Engineer: The target is a DUF3109 family protein from Bacteroidota.

Target sequence: MILYDNTLISLDIFKVKFCCDLPNCSGLCCIEGDSGAPLEPEETDIISSHLEKIKPFMNPEFVHVLDNEGFMMKDPDGDFCTRCIENKDCIFSYIHKGIYRCAIETAYRNKEIDFIKPISCHLYPIRLGKIKNELITVNYHEWSICKPALVKGHFQGKPMFRFLKAALIRRFGENWYEEMENIYKQLKEENQLQ

Starting minibinder: NKKKEFLRSFLRALRKVSEQASEENRPAFEELIDYVEWLLENFDEDMIEEIERALVLAARILRRMRKNGEKRTMIFDFPQ

Backbone model:
């Protein structure tokens, strides 16, 4: 474990090699969760302002649910998340050539919007938690559907925190990420990495 | 027994950082070290709230050290 600033960070983000491999995992993380993607309050407003630009990329059946019920739900803890259709598919998920994809990210990559995806999805398999509303926990969520990512990450030699550099910088800033690089170098020098 | 091994690792890291701390911050670390020593001496499997409080207190000390340009990172093994 590492305690830095207000973050308590698992060593797994440095030790575990990880690189998403969509052709082999089929994007199942969008449909296999127990609830939708956690949303920060700011993200709900951002997504709401972009809905007309996102809708063209959504599953048409899910657009009807969006129009009638909205895209937000509350998880069991009372926090906002994206709606899941029939307790499975995220409302923003769609299938393209056998791979589940996010309509929000597709709109971003087509330059229709300037918001890539919820930070929770951007950080995954890193999950954030809270301790007494003062510490943010930074942990690796081990999930069998991501086994292809572990294989690809191993062959590329890419530690998880480097694969997720953009998401980590987005959430914590460049100075925080630079310290993660310094810690990684220290752990390597001390032979603390498997 | 994982919580007990965590507390031992945490205590070792606290002592190491305390030895490097300025005179301004060392008393706060020493107080926290005493608390974590007490948790170990009186260990109970249900001490999750006490462990979390100790972590929060450590983080508060490290934030104060950052303002003074002191080292503000603790590295400790969790035996998992």
């Amino acid at each position: 474990m590492i305690l830095y600033d207000n973050t308590l960070i698992s060593l797994d983000i440095f030790k575990v090699k990880f690189c998403c491999d969509l052709p082999n995992c089929s994007g199942l993380c969008c449909i296999e969760g127990d609830s939708g993607a956690p949303l920060e309050p700011e993200e709900t407003d951002i997504i709401s302002s972009h809905l007309e630009k996102i809708k063209p990329f959504m599953n048409p059946e899910f657009v009807h649910v969006l129009d009638n019920e909205g895209f937000m739900m509350k998880d069991p803890d009372g926090d906002f998340c994206t709606r899941c259709i029939e307790n499975k598919d995220c409302i923003f998920s769609y299938i393209h050539k056998g791979i589940y994809r996010c309509a929000i990210e597709t709109a971003y990559r087509n330059k229709e919007i300037d918001f890539i995806k919820p930070i929770s999805c951007h950080l995954y398999p890193i999950r954030l938690g809270k301790i007494k509303n003062e510490l943010i926990t930074v942990n690796y969520h081990e999930w069998s559907i991501c086994k292809p990512a572990l294989v690809k990450g191993h062959f590329q030699g890419k530690p998880m925190f480097r694969f997720l550099k953009a998401a980590l910088i987005r959430r914590f800033g460049e100075n925080w990420y630079e310290e993660m690089e310094n810690i990684y170098k220290q752990l390597k020098e001390e032979n603390q990495l498997q | 027994n994982k919580k007990k091994e965590f507390l031992r690792s945490f205590l070792r890291a606290l002592r190491k950082v305390s030895e490097q701390a300025s005179e301004e911050n060392r008393p706060a670390f020493e107080e926290l070290i005493d608390y974590v020593e007490w948790l170990l001496e009186n260990f109970d499997e249900d001490m999750i709230e006490e462990i979390e409080r100790a972590l929060v207190l450590a983080a508060r000390i490290l934030r104060r050290m950052r303002k003074n340009g002191e080292k503000r990172t603790m590295i400790f093994d969790f035996p998992q």

Analyst: All structures and binding outcomes here are computed, not measured.

Engineer: With the starting binder as the template, does E52T damage the interface?

Analyst: Yes, predicted binding suffers. The binder's Glu52, in helix 3, rests against target Ile131, while threonine meets Lys132 instead, perhaps for lack of reach. Binder Val56 also loses Lys132, and binder Arg72 and Thr73 lose target Tyr4.

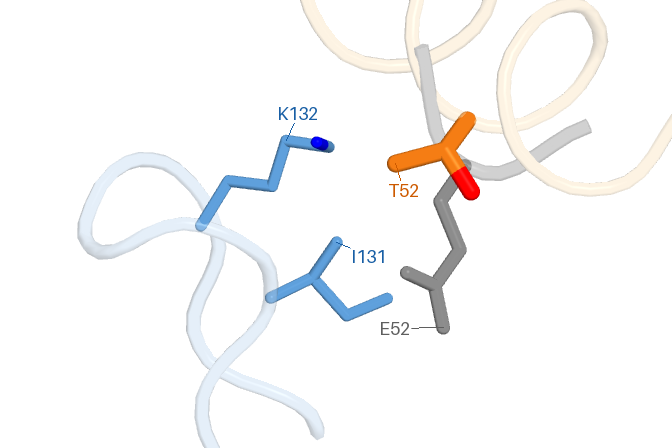
E52T beside target Ile131 and Lys132, with the old side chain gray, the new orange and target residues blue. These views use one predicted model apiece and draw its polar contacts as dashes; the discussion ignores those that don't recur across predictions.

Engineer: Should the E52I/F76M mutant bind worse than the template?

Analyst: Yes, it is predicted to. Position 52 again trades target Ile131 for Lys132. In the binder's strand, Met76 keeps the backbone hydrogen bond to target Met1 but loses phenylalanine's packing there. Either mutation could be responsible.

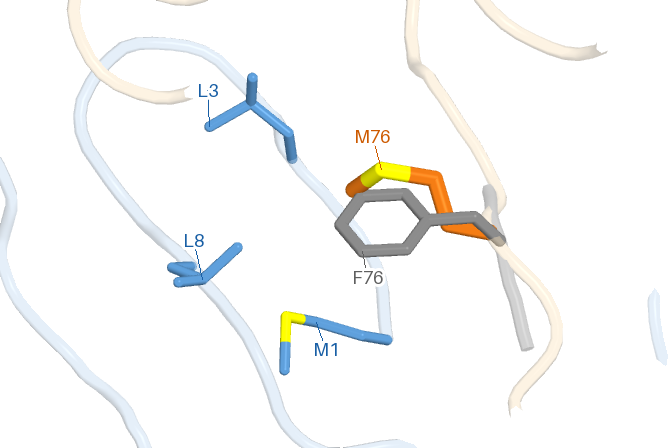
F76M beside target Met1, Leu3 and Leu8.

Engineer: How's binding affected by V56I/M65A?

Analyst: It isn't, really, in the prediction. Like valine, Ile56 lies against target Lys132, Glu134 and Leu135. Binder position 65, also in helix 3, has no lasting target contact either way.

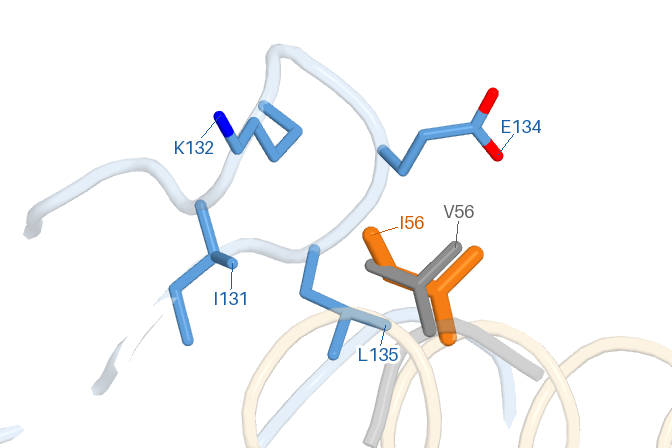
V56I with target Ile131, Lys132, Glu134 and Leu135.

Engineer: Tighter or looser after I75T/F76H?

Analyst: Predicted to be much looser. Thr75 still meets target Ile2, but His76 only grazes Met1 and Leu11, and its backbone bond is gone. Making both strand residues more polar probably suits this hydrophobic surface poorly.

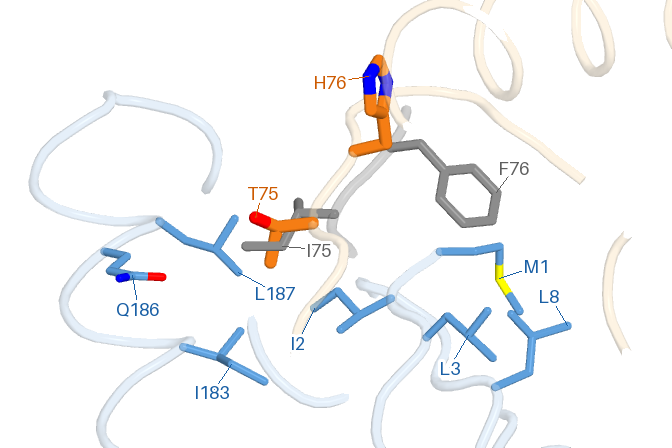
I75T/F76H near target Met1, Ile2, Leu3 and Leu8.

Engineer: Does A59L/I75L harm the interface?

Analyst: Yes, predicted binding suffers badly. Ala59 in helix 3 fits against target Leu3 and Leu135; leucine loses Leu3 and reaches Asn6 and Glu134. Leu75 adds target Leu11 and Leu187 to Ile2, but binder Thr73 loses its hydrogen bond to Glu179. Crowding at 59 is plausible, though not isolated.

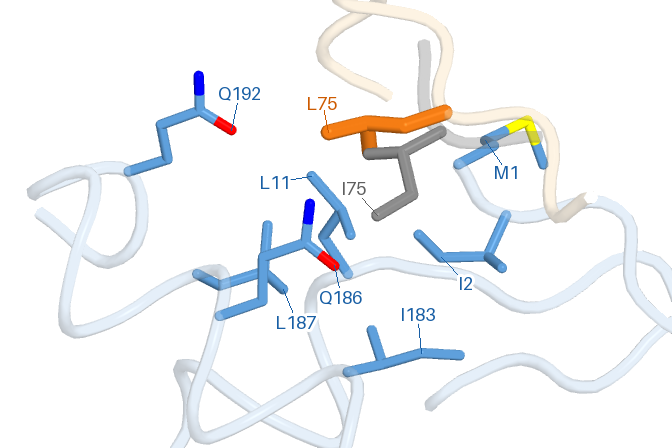
I75L among target Ile2, Leu11 and Leu187.

Engineer: Should E52A/R60V bind worse than the template?

Analyst: Yes, worse by the prediction. Ala52 exchanges target Ile131 for Lys132, as threonine and isoleucine do. Further along the helix, uncharged Val60 cannot replace arginine's salt bridge to target Glu134. Both losses may matter.

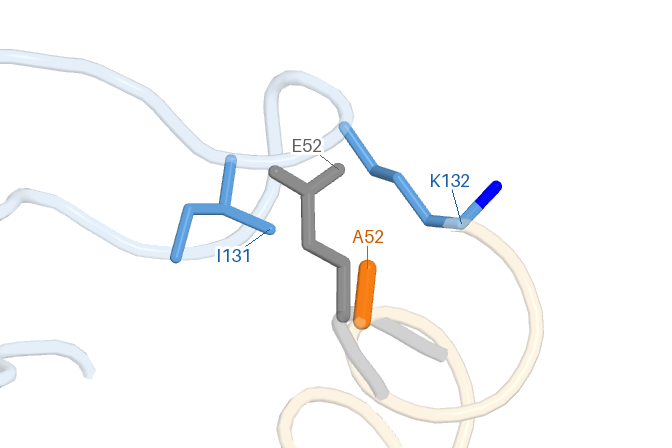
E52A beside target Ile131 and Lys132.

Engineer: What does R53K/T73G do to binding?

Analyst: Little, computationally. Lys53 in helix 3 only brushes target Lys132, as arginine does. In the binder's loop, Gly73 gives up threonine's contacts with target Tyr4, Glu179 and Ile183. Binder Phe78 gains target Leu187 and Gln192, which may compensate.

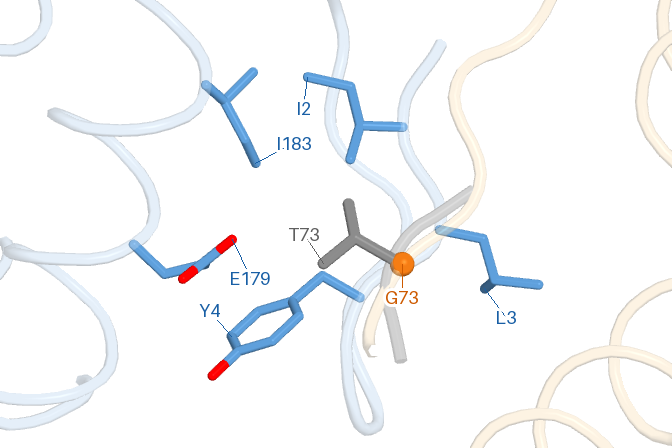
T73G near target Tyr4, Glu179 and Ile183.

Engineer: Tighter or looser with R66K/F76W?

Analyst: Tighter, as modelled, so this becomes the template. Trp76 keeps the backbone bond and packing with target Met1 and adds Leu3 and Leu8. Lys66 in helix 3 loses arginine's salt bridge to target Asp5. The larger ring covering more hydrophobic surface is the likelier cause, though neither mutation is seen alone.

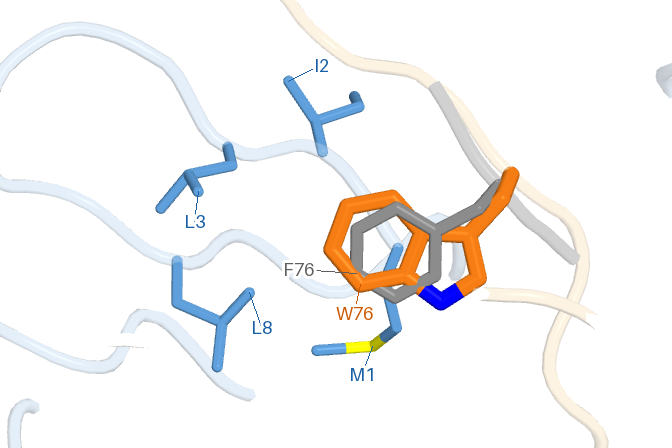
F76W with target Met1, Leu3 and Leu8.

Engineer: Does R53F/L55K damage the interface?

Analyst: Yes, predicted binding falls sharply. Phe53 settles against target Lys132, and Lys55, in the same helix, keeps leucine's contact with target Leu8. Those contacts don't explain the drop, but placing a charge against a hydrophobic side chain could be costly.

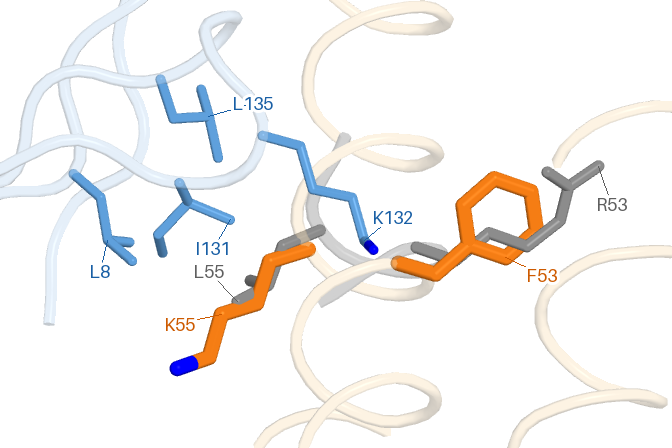
R53F/L55K near target Leu8 and Lys132.

Engineer: Should R53D/T73V bind worse than the template?

Analyst: No, it is expected to bind better, and both mutations carry forward. Asp53 forms a salt bridge with target Lys132, where arginine offers only a like charge. Val73 keeps target Tyr4 but loses Glu179 and Ile183. Binder Ile75 also gains target Leu187, and binder Asp77 pairs with Lys15. Charge matching probably helps, but the credit can't be divided.

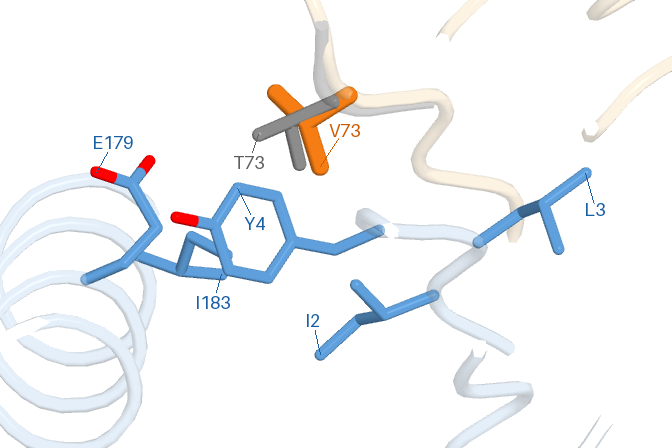
T73V near target Tyr4, Glu179 and Ile183.

Engineer: How's binding affected by R72S?

Analyst: Positively, in the prediction, making this the template. In the loop, Arg72 by now only skims target Leu3, Tyr4 and Asp5, and serine skims the first two. The gains lie nearby: binder Lys66 meets Tyr4 and forms a salt bridge with Asp5, and Val73 reaches target Glu179. The smaller residue may give its neighbours room.

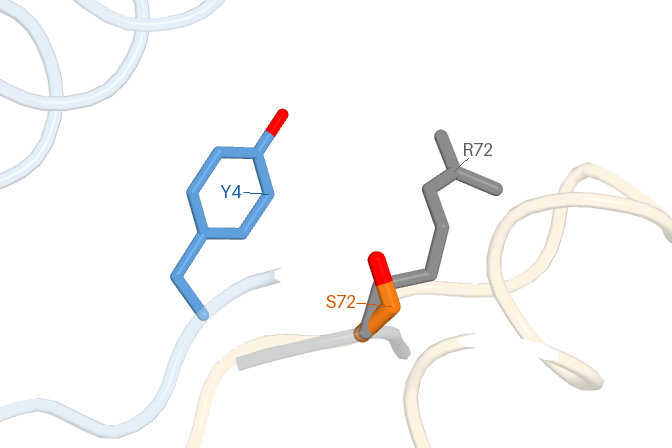
R72S beside target Tyr4.

Engineer: Tighter or looser after V73I?

Analyst: Neither, really, as computed. Both side chains touch target Tyr4, Glu179 and Ile183, so the extra carbon finds no new partner. Binder Lys66 loses Tyr4 and Asp5 without evident cost. Valine stays.

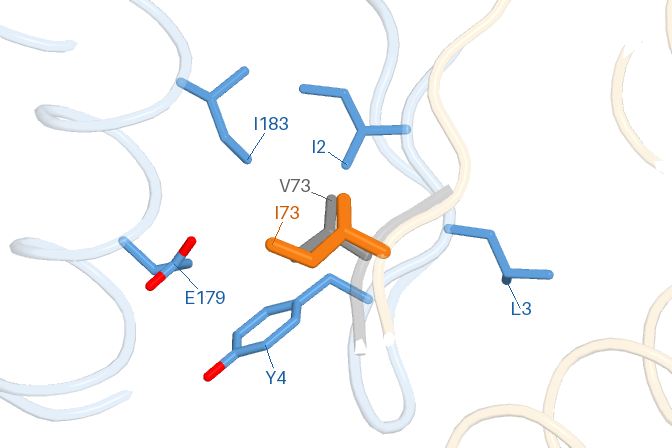
V73I with target Tyr4, Glu179 and Ile183.

Engineer: Does V56I/A59S hurt the interface?

Analyst: No, predicted binding holds. Ile56 adds target Ile131. Ser59 keeps Leu3, loses Leu135 and hydrogen-bonds to the backbone of target Asp5, while binder Ile75 loses Leu187. Gains and losses may cancel, and the template stands.

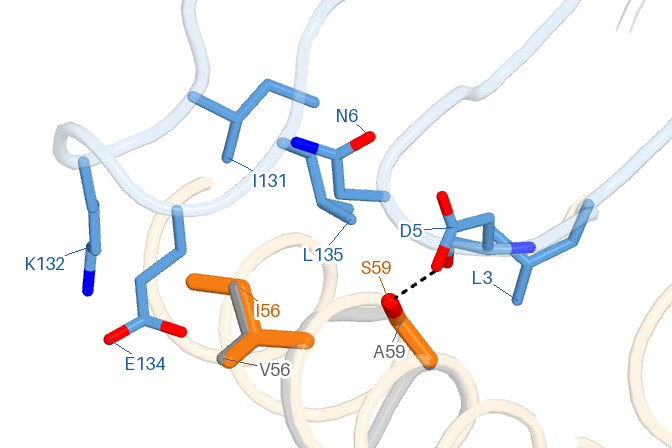
V56I/A59S near target Leu3, Asp5, Ile131 and Leu135.

Engineer: Should R63M/F78I bind worse than the template?

Analyst: No, it is predicted to bind about the same. Arg63 in helix 3 hydrogen-bonds to target Asp5's backbone and forms a salt bridge with Glu134; methionine only leans on Asp5. Near the binder's end, Phe78 just grazes target Met1, so isoleucine has little to lose.

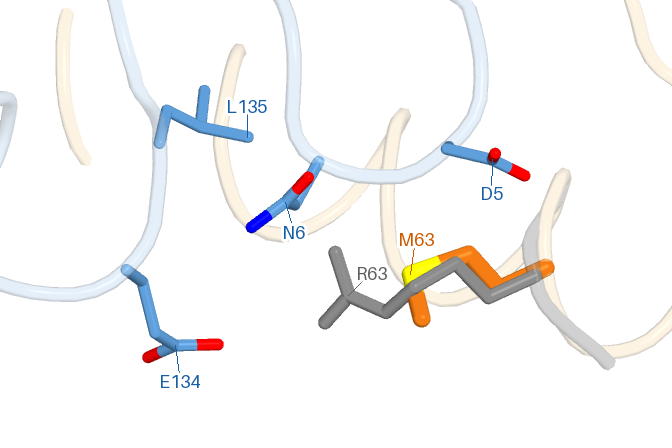
R63M near target Asp5 and Glu134.

Engineer: And how is binding affected by R63M alone?

Analyst: Hardly at all, in the model. The same polar bonds go, and binder Lys66 loses target Tyr4. Perhaps those bonds gain little over bonding to water. Arginine stays.

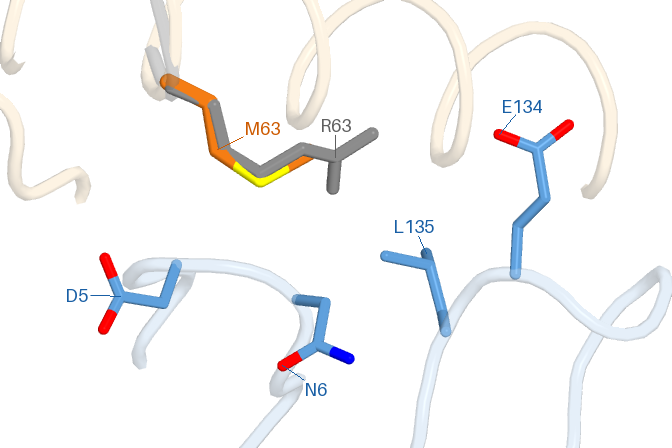
R63M with target Asp5, Asn6, Glu134 and Leu135.

Engineer: Tighter or looser after K2R/A59S?

Analyst: Neither is predicted. Binder position 2, in helix 1, stays clear of the target. Ser59 retains both target Leu3 and Leu135 and adds the bond to Asp5's backbone, so a small polar residue seems tolerated without being an advantage.

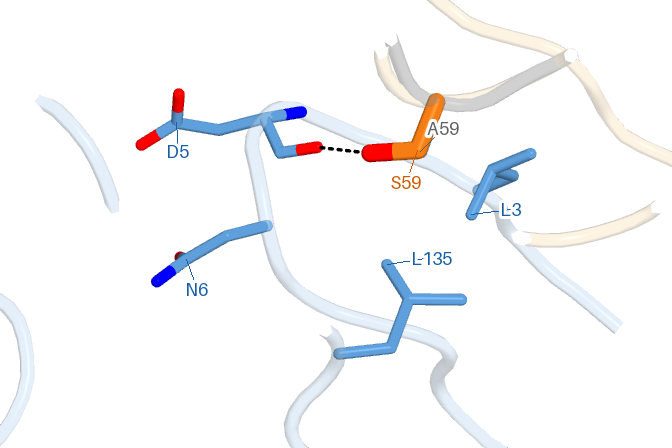
A59S with target Leu3, Asp5 and Leu135.

Engineer: Which design is best overall?

Analyst: The template carrying R53D/R66K/R72S/T73V/F76W. It is predicted to bind far better than the start, with a confidently modelled interface.

Final sequence: NKKKEFLRSFLRALRKVSEQASEENRPAFEELIDYVEWLLENFDEDMIEEIEDALVLAARILRRMKKNGEKSVMIWDFPQ

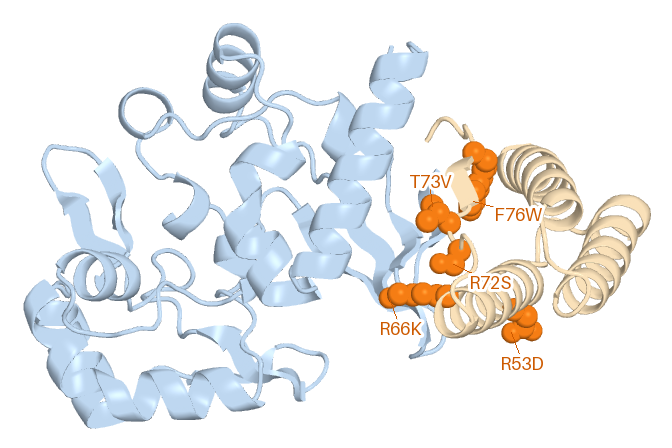
The final complex, with the target pale blue, the binder pale orange and side chains changed from the start as orange spheres.

Engineer: What does this target want from a binder?

Analyst: The predictions favor a hydrophobic strand, with binder Met74 and Trp76 backbone-bonded to target Leu3 and Met1. A large aromatic at 76 covers Met1, Leu3 and Leu8, while Ile75 meets Ile2, Ile183 and Leu187. In the preceding loop, they favor serine over arginine at 72 and accept valine or isoleucine at 73.

On helix 3, they favor acidic residues at 49, 52 and 53 around target Lys132, valine or isoleucine at 56, a small residue at 59, and leucines at 55 and 62 against target Leu8 and Leu3. Basic residues at 60, 63 and 66 face target Glu134 and Asp5, though the salt bridges from 63 and 66 appear dispensable.

The clearest thing to avoid is replacing Glu52 with a shorter, uncharged residue. The largest predicted losses come from pairs, so their individual causes are uncertain: polar residues at 75 and 76, leucines at 59 and 75, and phenylalanine at 53 with lysine at 55.